# Mutating a minibinder against aspartate kinase

The target is aspartate kinase from Clostridium carboxidivorans P7, or possibly one domain of it.

Target sequence: MEIQKGTYIKEYDETMEEKVITGLSISDDVLMVTVNNVPYNSKNISIIFDKLAKHHVNIDMISQTAPFNGYINVSFTASKEDVSTINEVEKELKAEIQGIKVSKESDITKLSVVGIGMMKQSGVAASIFTIFAENDIEFKQVTTSEISISYTLDSKDKQKAVTVLAQKLNL

Starting binder sequence: SAEHDRRFEEALREALRLQREAERRGFKAKVYVYADPEGNSVVLALVYRDGRLLHTERQRVPR

Predicted complex (target, then binder):
């Protein structure tokens, strides 16, 4: 491998230790899956994720809504190549959890802001929300970790989103 | 600078084009954007098949 992510980050950290953000990562290999109308209890949540694991589906960007009238929606992203496996999981879930609806979106870009020392990620995330709003970019999901903030957005907005973020973040 | 921004957008467009083409052909591709130690913008496209890196395209956009 000519360039490794770990090497890039470590080299950048040594010269830019005051920066919160080291770069952007862009992927279109994203299927956004939402399981709607899930009766709110931990058993149903466990069933969903255990089934995905049993079928060897690698998932990312896991979220759920707050309960509303006893129901939640559970969302995650997966690789596009898992669509047929996810369709199989959907069939099994519908047999075990009555009334659920599953949506799948495939024109989705995952845009991740990756940096070392993201101790104030809420402030960074707020800045990005503002940048997106100022540029008429709507995101669908957002998740954070110790070192990254990831967004899903419509692929049509991909170039604009990367451009405005790179400019604002001095990349 | 406006010239840097224009060149950056061109480099990004090319990397994103490569990403779309690679995925259309059944490969996976990632694009990274970062600043190198000298402050140049770098646009990096990586193309994979079966988890193995097949192709790397890197463009540096100096100030």
């Amino acid at each position: 491998m000519e360039i490794q992510k770990g090497t890039y980050i470590k080299e950048y950290d040594e010269t830019m230790e005051e920066k919160v953000i080291t770069g952007l990562s862009i992927s279109d290999d994203v299927l956004m899956v939402t399981v709607n109308n899930v009766p709110y209890n931990s058993k149903n949540i466990s069933i969903i994720f255990d089934k995905l694991a049993k079928h060897h589906v690698n998932i990312d960007m896991i979220s759920q809504t707050a309960p509303f009238n006893g129901y939640i929606n559970v969302s995650f992203t997966a690789s596009k190549e898992d669509v047929s496996t996810i369709n199989e999981v959907e069939k099994e879930l519908k047999a075990e959890i009555q009334g659920i609806k599953v949506s799948k979106e495939s024109d989705i870009t995952k845009l991740s802001v990756v940096g070392i020392g993201m101790m104030k990620q809420s402030g960074v995330a707020a800045s990005i929300f503002t940048i997106f709003a100022e540029n008429d970019i709507e995101f669908k999901q957002v998740t954070t970790s110790e070192i990254s903030i990831s967004y899903t957005l419509d692929s049509k907005d991909k170039q604009k989103a990367v451009t405005v973020l790179a400019q604002k973040l001095n990349l | 600078s406006a010239e840097h921004d224009r060149r950056f957008e061109e480099a990004l467009r090319e990397a994103l084009r490569l990403q779309r083409e690679a995925e259309r052909r059944g490969f996976k591709a990632k694009v990274y954007v970062y600043a190198d130690p000298e402050g140049n913008s770098v646009v990096l496209a990586l193309v994979y098949r079966d988890g193995r890196l097949l192709h790397t395209e890197r463009q540096r956009v100096p100030r």

Every structure and outcome here is a computed prediction, and no affinity has been measured.

## Q19→W and Y32→L

Per the model, Q19→W with Y32→L probably lowers affinity for the target. Q19, on the binder's helix, hydrogen-bonds to the target's K158 and to the backbone of its I26. Tryptophan gives up those bonds and lies against target I26, S27 and D28, while binder L16 loses touch with K158. On the binder's first strand, L32 keeps the tyrosine's contact with target S25 and adds E17. The lost hydrogen bonds are a plausible cause, though this mutant cannot separate the two mutations.

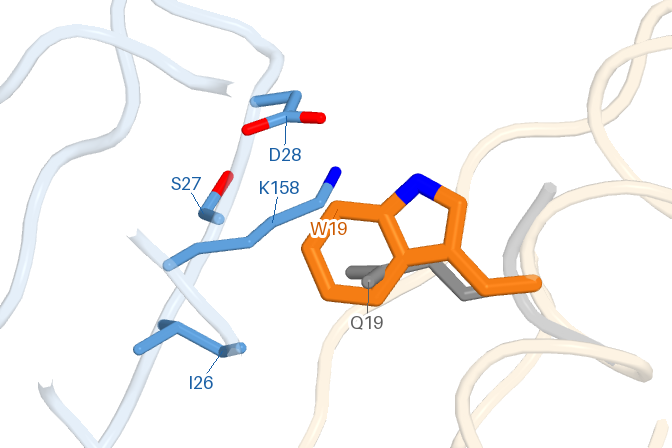
Q19→W near target I26, S27, D28 and K158, with the old binder overlaid on the new pose, the old side chain gray, the new one orange and target residues blue. Each close-up shows one of several predicted models, with close polar atoms joined by dashes; the description keeps to bonds found in a majority of the models.

## L12→A

Swapped into the best design so far, still the starting sequence, L12→A impairs predicted binding. The leucine extends from the binder's helix to rest on V162 in a target helix, which alanine hardly reaches. Binder V33 gains contact with target L24, but that apparently cannot make up for the lost hydrophobic packing.

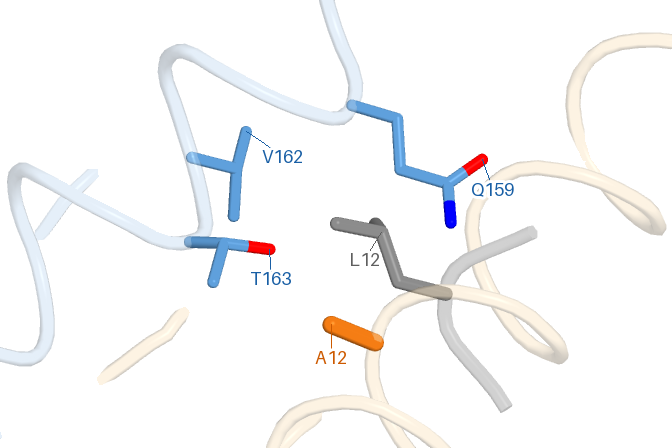
L12→A beside target Q159, V162 and T163.

## K28→R and A29→R

K28→R with A29→R is predicted to be roughly neutral for binding. K28, on the binder's first strand, forms salt bridges with target D29 and E81. Arginine keeps the D29 bridge, loses E81 and approaches the like-charged target K80. Binder position 29 only grazes the target with either side chain. The binder also moves, gaining contacts through F8, L16 and Q19 while its E9 leaves target T163, so gains and losses may cancel. Neither mutation is kept.

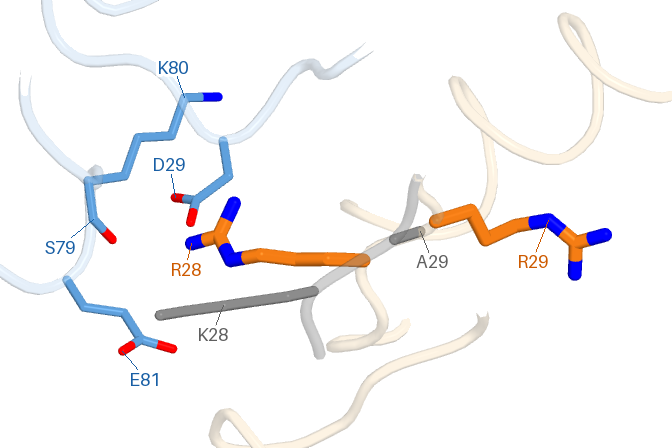
K28→R and A29→R with target D29, S79, K80 and E81.

## A35→P

Swap in A35→P and the binder is expected to bind much like the best design so far. Alanine on the binder's first strand sits against L171, the target's last residue, and proline does the same. Both are compact and nonpolar, which may explain the tolerance. Alanine stays.

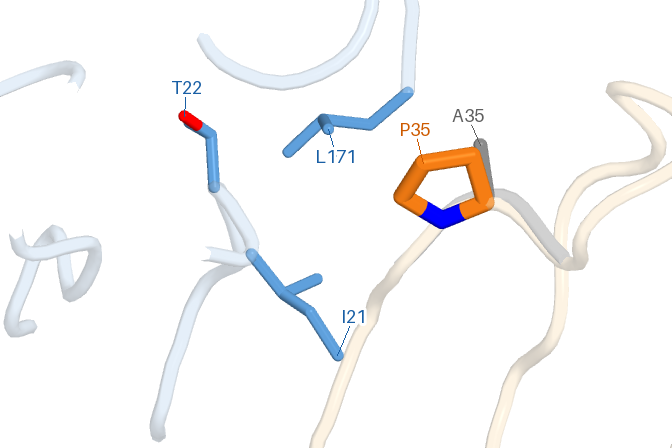
A35→P near target I21, T22 and L171, with the old binder overlaid on the new pose.

## Q19→Y

The model says Q19→Y greatly weakens the interface. Tyrosine lies against target S27 and D28 and hydrogen-bonds to the D28 backbone, but glutamine's bonds to target I26 and K158 are gone. Tryptophan lost them too. Glutamine's slim amide can both donate and accept hydrogen bonds, and it seems to fit between these partners in a way that neither aromatic ring can.

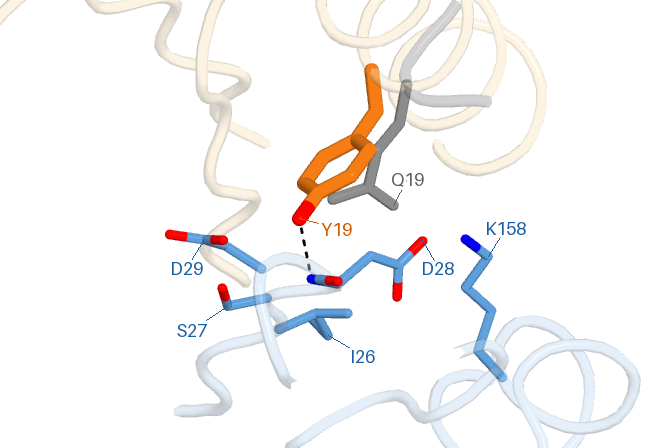
Q19→Y among target I26, S27, D28, D29 and K158.

## K30→R and L44→I

Per the model, K30→R with L44→I probably leaves affinity about the same. On the binder's first strand, a lysine that brushes target I26 becomes an arginine hydrogen-bonded to target S25. On the second strand, isoleucine meets target I9, where leucine had no lasting contact. These additions bring no clear predicted benefit and are not carried forward.

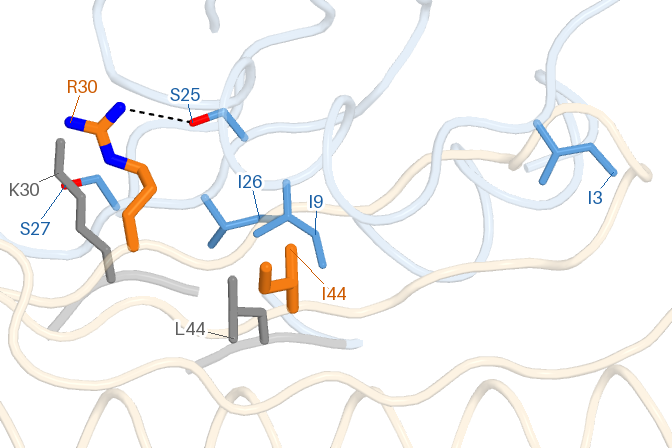
K30→R and L44→I with target I3, I9, S25, I26 and S27.

## E9→I

Placed in the best design so far, E9→I makes little difference to predicted binding. Glutamate on the binder's helix leans on target T163, and so does isoleucine. The contact seems not to need a charge, and the mutation is set aside.

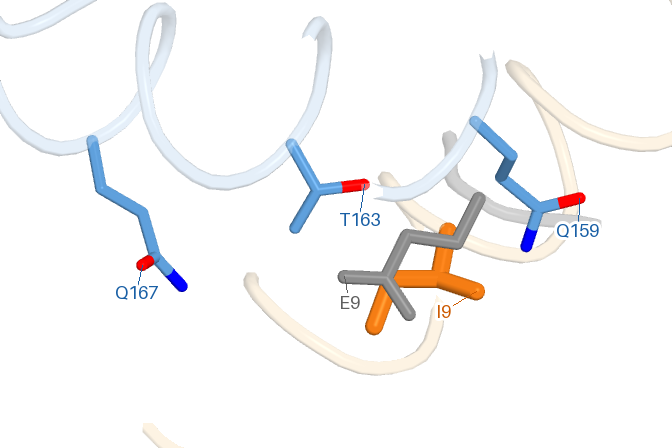
E9→I facing target Q159, T163 and Q167.

## A35→H

Relative to the best design so far, A35→H is predicted to be highly detrimental to binding. Histidine still touches target L171, but the binder repositions, with its E9 now hydrogen-bonding to target Q167 and its Y32 meeting target Y12. Since alanine and proline both suit this position, the likely problem is a larger, polar ring where there is little room. New contacts elsewhere do not guarantee a better fit.

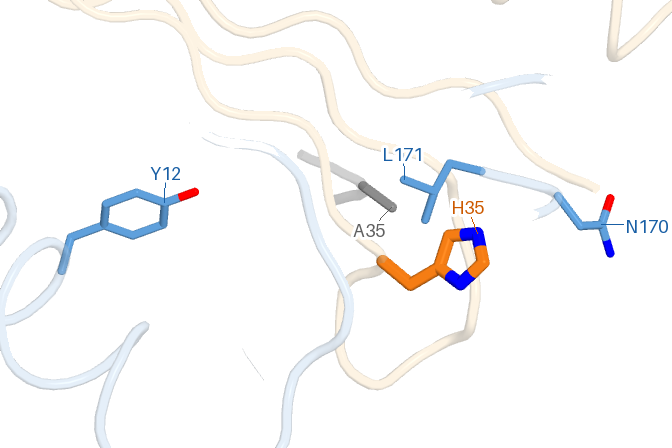
A35→H with target Y12, N170 and L171.

## E9→L and Y32→F

Swap in E9→L and Y32→F, and predicted binding ends up about where it was. The binder settles differently, with leucine making only glancing contact with target T163. Phenylalanine rests on target S25 as tyrosine did, suggesting that the hydroxyl is dispensable. Neither mutation is retained.

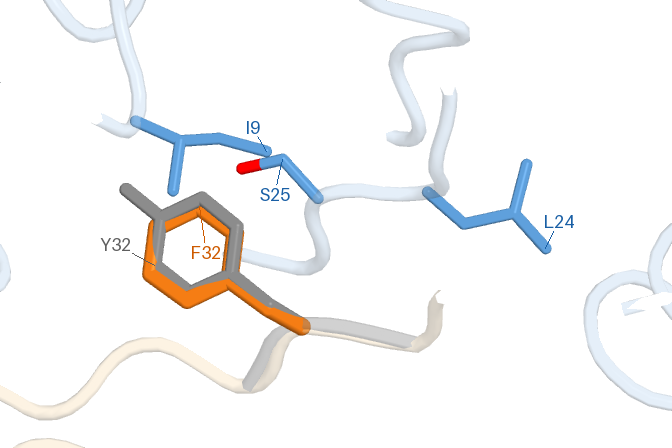
Y32→F near target I9, L24 and S25, with the old binder overlaid on the new pose.

## E14→R and Y32→Q

The model says E14→R with Y32→Q strengthens the interface, making this mutant the best design so far. Position 14, on the binder's helix, has no persistent target contact before or after, and Q32 lies against target S25 as tyrosine did. The binder's placement changes, and its K28 gains a hydrogen bond to target S79. The mutated residues' own contacts do not explain the gain, and neither can take the credit alone. Both are carried forward.

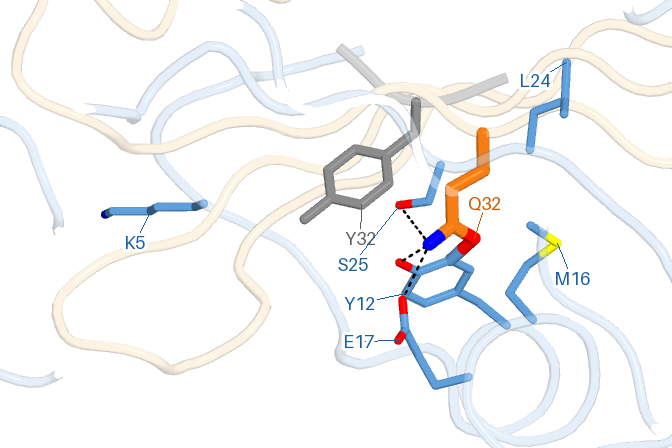
Y32→Q with target K5, Y12, M16, E17, L24 and S25.

## E57→R

Per the model, adding E57→R probably does little to affinity. Glutamate on the binder's third strand touches target M1, whereas arginine finds no stable partner. Binder L12 also loses contact with target Q159, and binder K28 loses its bond to S79, so none of these interactions appears essential. E57 stays.

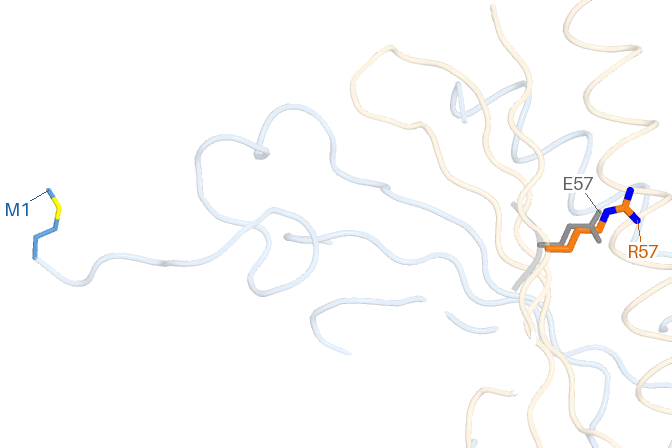
E57→R near target M1.

## R13→Q

Swapped into the best design so far, R13→Q leaves predicted binding essentially unchanged. Glutamine on the binder's helix sits more fully against target Q159 than arginine did. As the binder adjusts, its E9 hydrogen-bonds to target Q159 and T163, while its L12 parts from Q159. This looks like an even trade, and R13 remains.

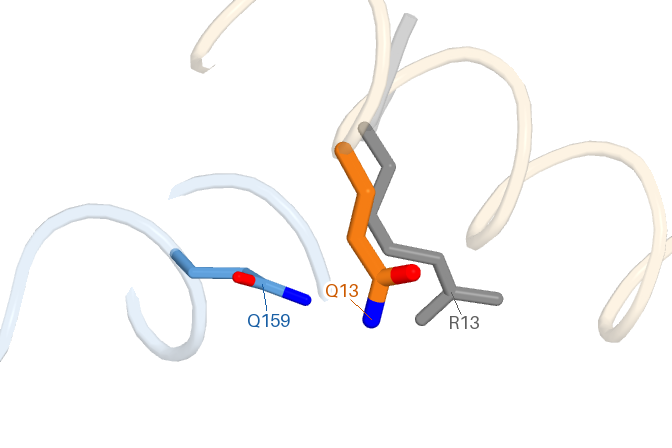
R13→Q beside target Q159.

## K30→E

K30→E is likely neutral for binding, according to the prediction. The lysine skims target S25, I26 and S27. Glutamate hydrogen-bonds to S25, but the binder shifts and its Q32 loses contact with that serine. Tolerance of a charge reversal suggests that charge matters little here. The mutation is not kept.

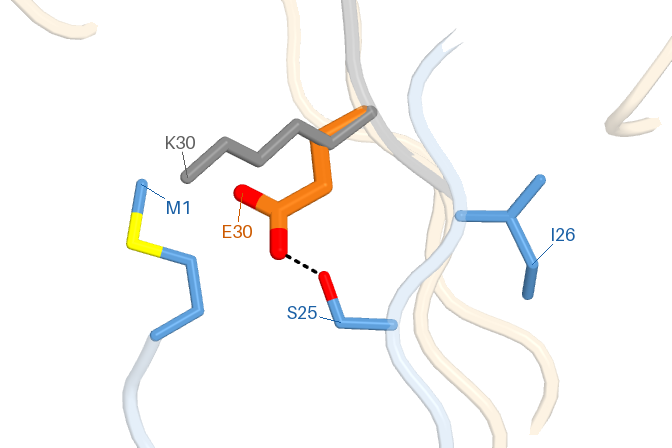
K30→E near target M1, S25 and I26, with the old binder overlaid on the new pose.

## V47→M

Swap in V47→M and the binder should, by the model, bind about as well as before. Although the binder moves, neither side chain at this position on its second strand makes sustained contact with the target. Methionine's extra length apparently finds nothing to grip, and valine stays.

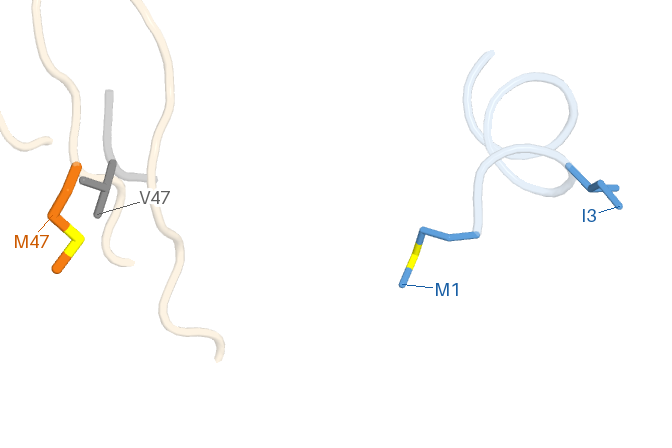
V47→M with target M1 and I3.

## L16→F

The model says L16→F strengthens the interface, and this mutant becomes the best design so far. Leucine on the binder's helix contacts target K158 and Q159. Phenylalanine keeps K158 and exchanges Q159 for I26 and V162, spanning a target strand and helix. Its broad ring probably covers this hydrophobic patch more completely. The binder also reseats, and its E9 gains a backbone hydrogen bond with target Q159.

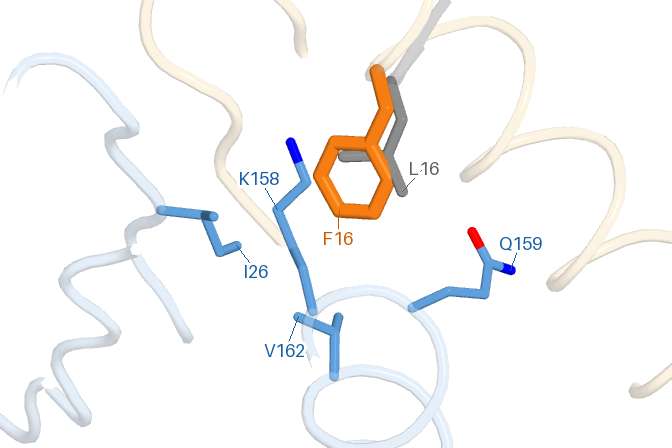
L16→F among target I26, K158, Q159 and V162.

## K30→R

Per the model, K30→R on its own probably does not alter affinity. Arginine again hydrogen-bonds to target S25, where lysine only brushes S25 and I26. As with glutamate, that bond brings no clear predicted gain, perhaps because it merely replaces bonds to water. K30 stays.

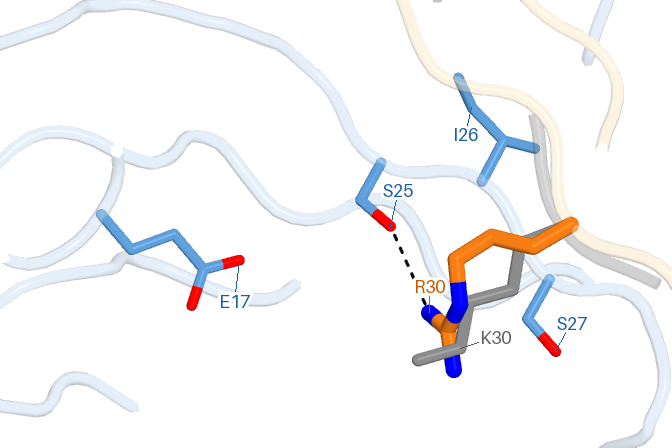
K30→R with target E17, S25, I26 and S27.

## The final design

The best design overall carries E14→R, L16→F and Y32→Q. Its predicted binding is far better than that of the start, and the model is confident in its interface.

Final binder sequence: SAEHDRRFEEALRRAFRLQREAERRGFKAKVQVYADPEGNSVVLALVYRDGRLLHTERQRVPR

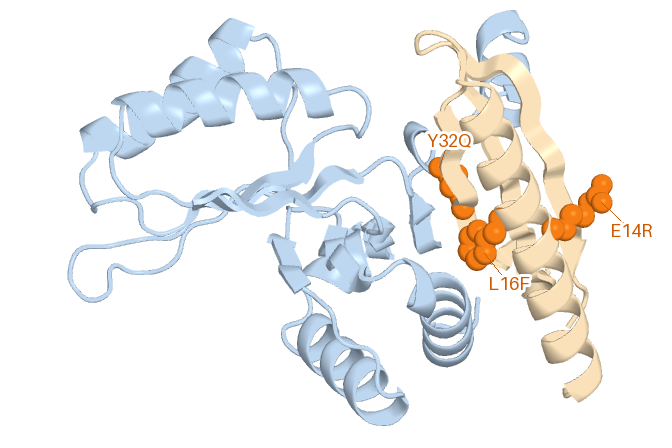
The final complex, with the target pale blue, the binder pale orange and side chains that differ from the start as orange spheres.

## What this target wants from a binder

The predictions favor a binder that pairs a strand with the target's strand and lays a helix against the neighboring target helix. Binder V31 and V33 make backbone hydrogen bonds with target I26 and L24. The binder's helix supplies substantial hydrophobic side chains: F8 against target A166, L12 against V162, and F16 across I26, K158 and V162.

Polar groups are favored at particular places. Binder position 19 suits glutamine, bonded to target K158 and the I26 backbone, while binder K28 complements the acidic target D29 and E81. At the target's C-terminus, binder S41 and R63 hydrogen-bond to the backbone, though neither was varied, and binder position 35 suits a compact nonpolar residue against L171. Binder R14 and Q32 are favored as a pair, for reasons that remain unclear.

The predictions argue against shrinking binder L12 to alanine, putting an aromatic ring at 19 or placing histidine at 35. The substitutions tried at binder positions 9, 13, 30, 47 and 57 change little, so these look like less promising places to seek affinity.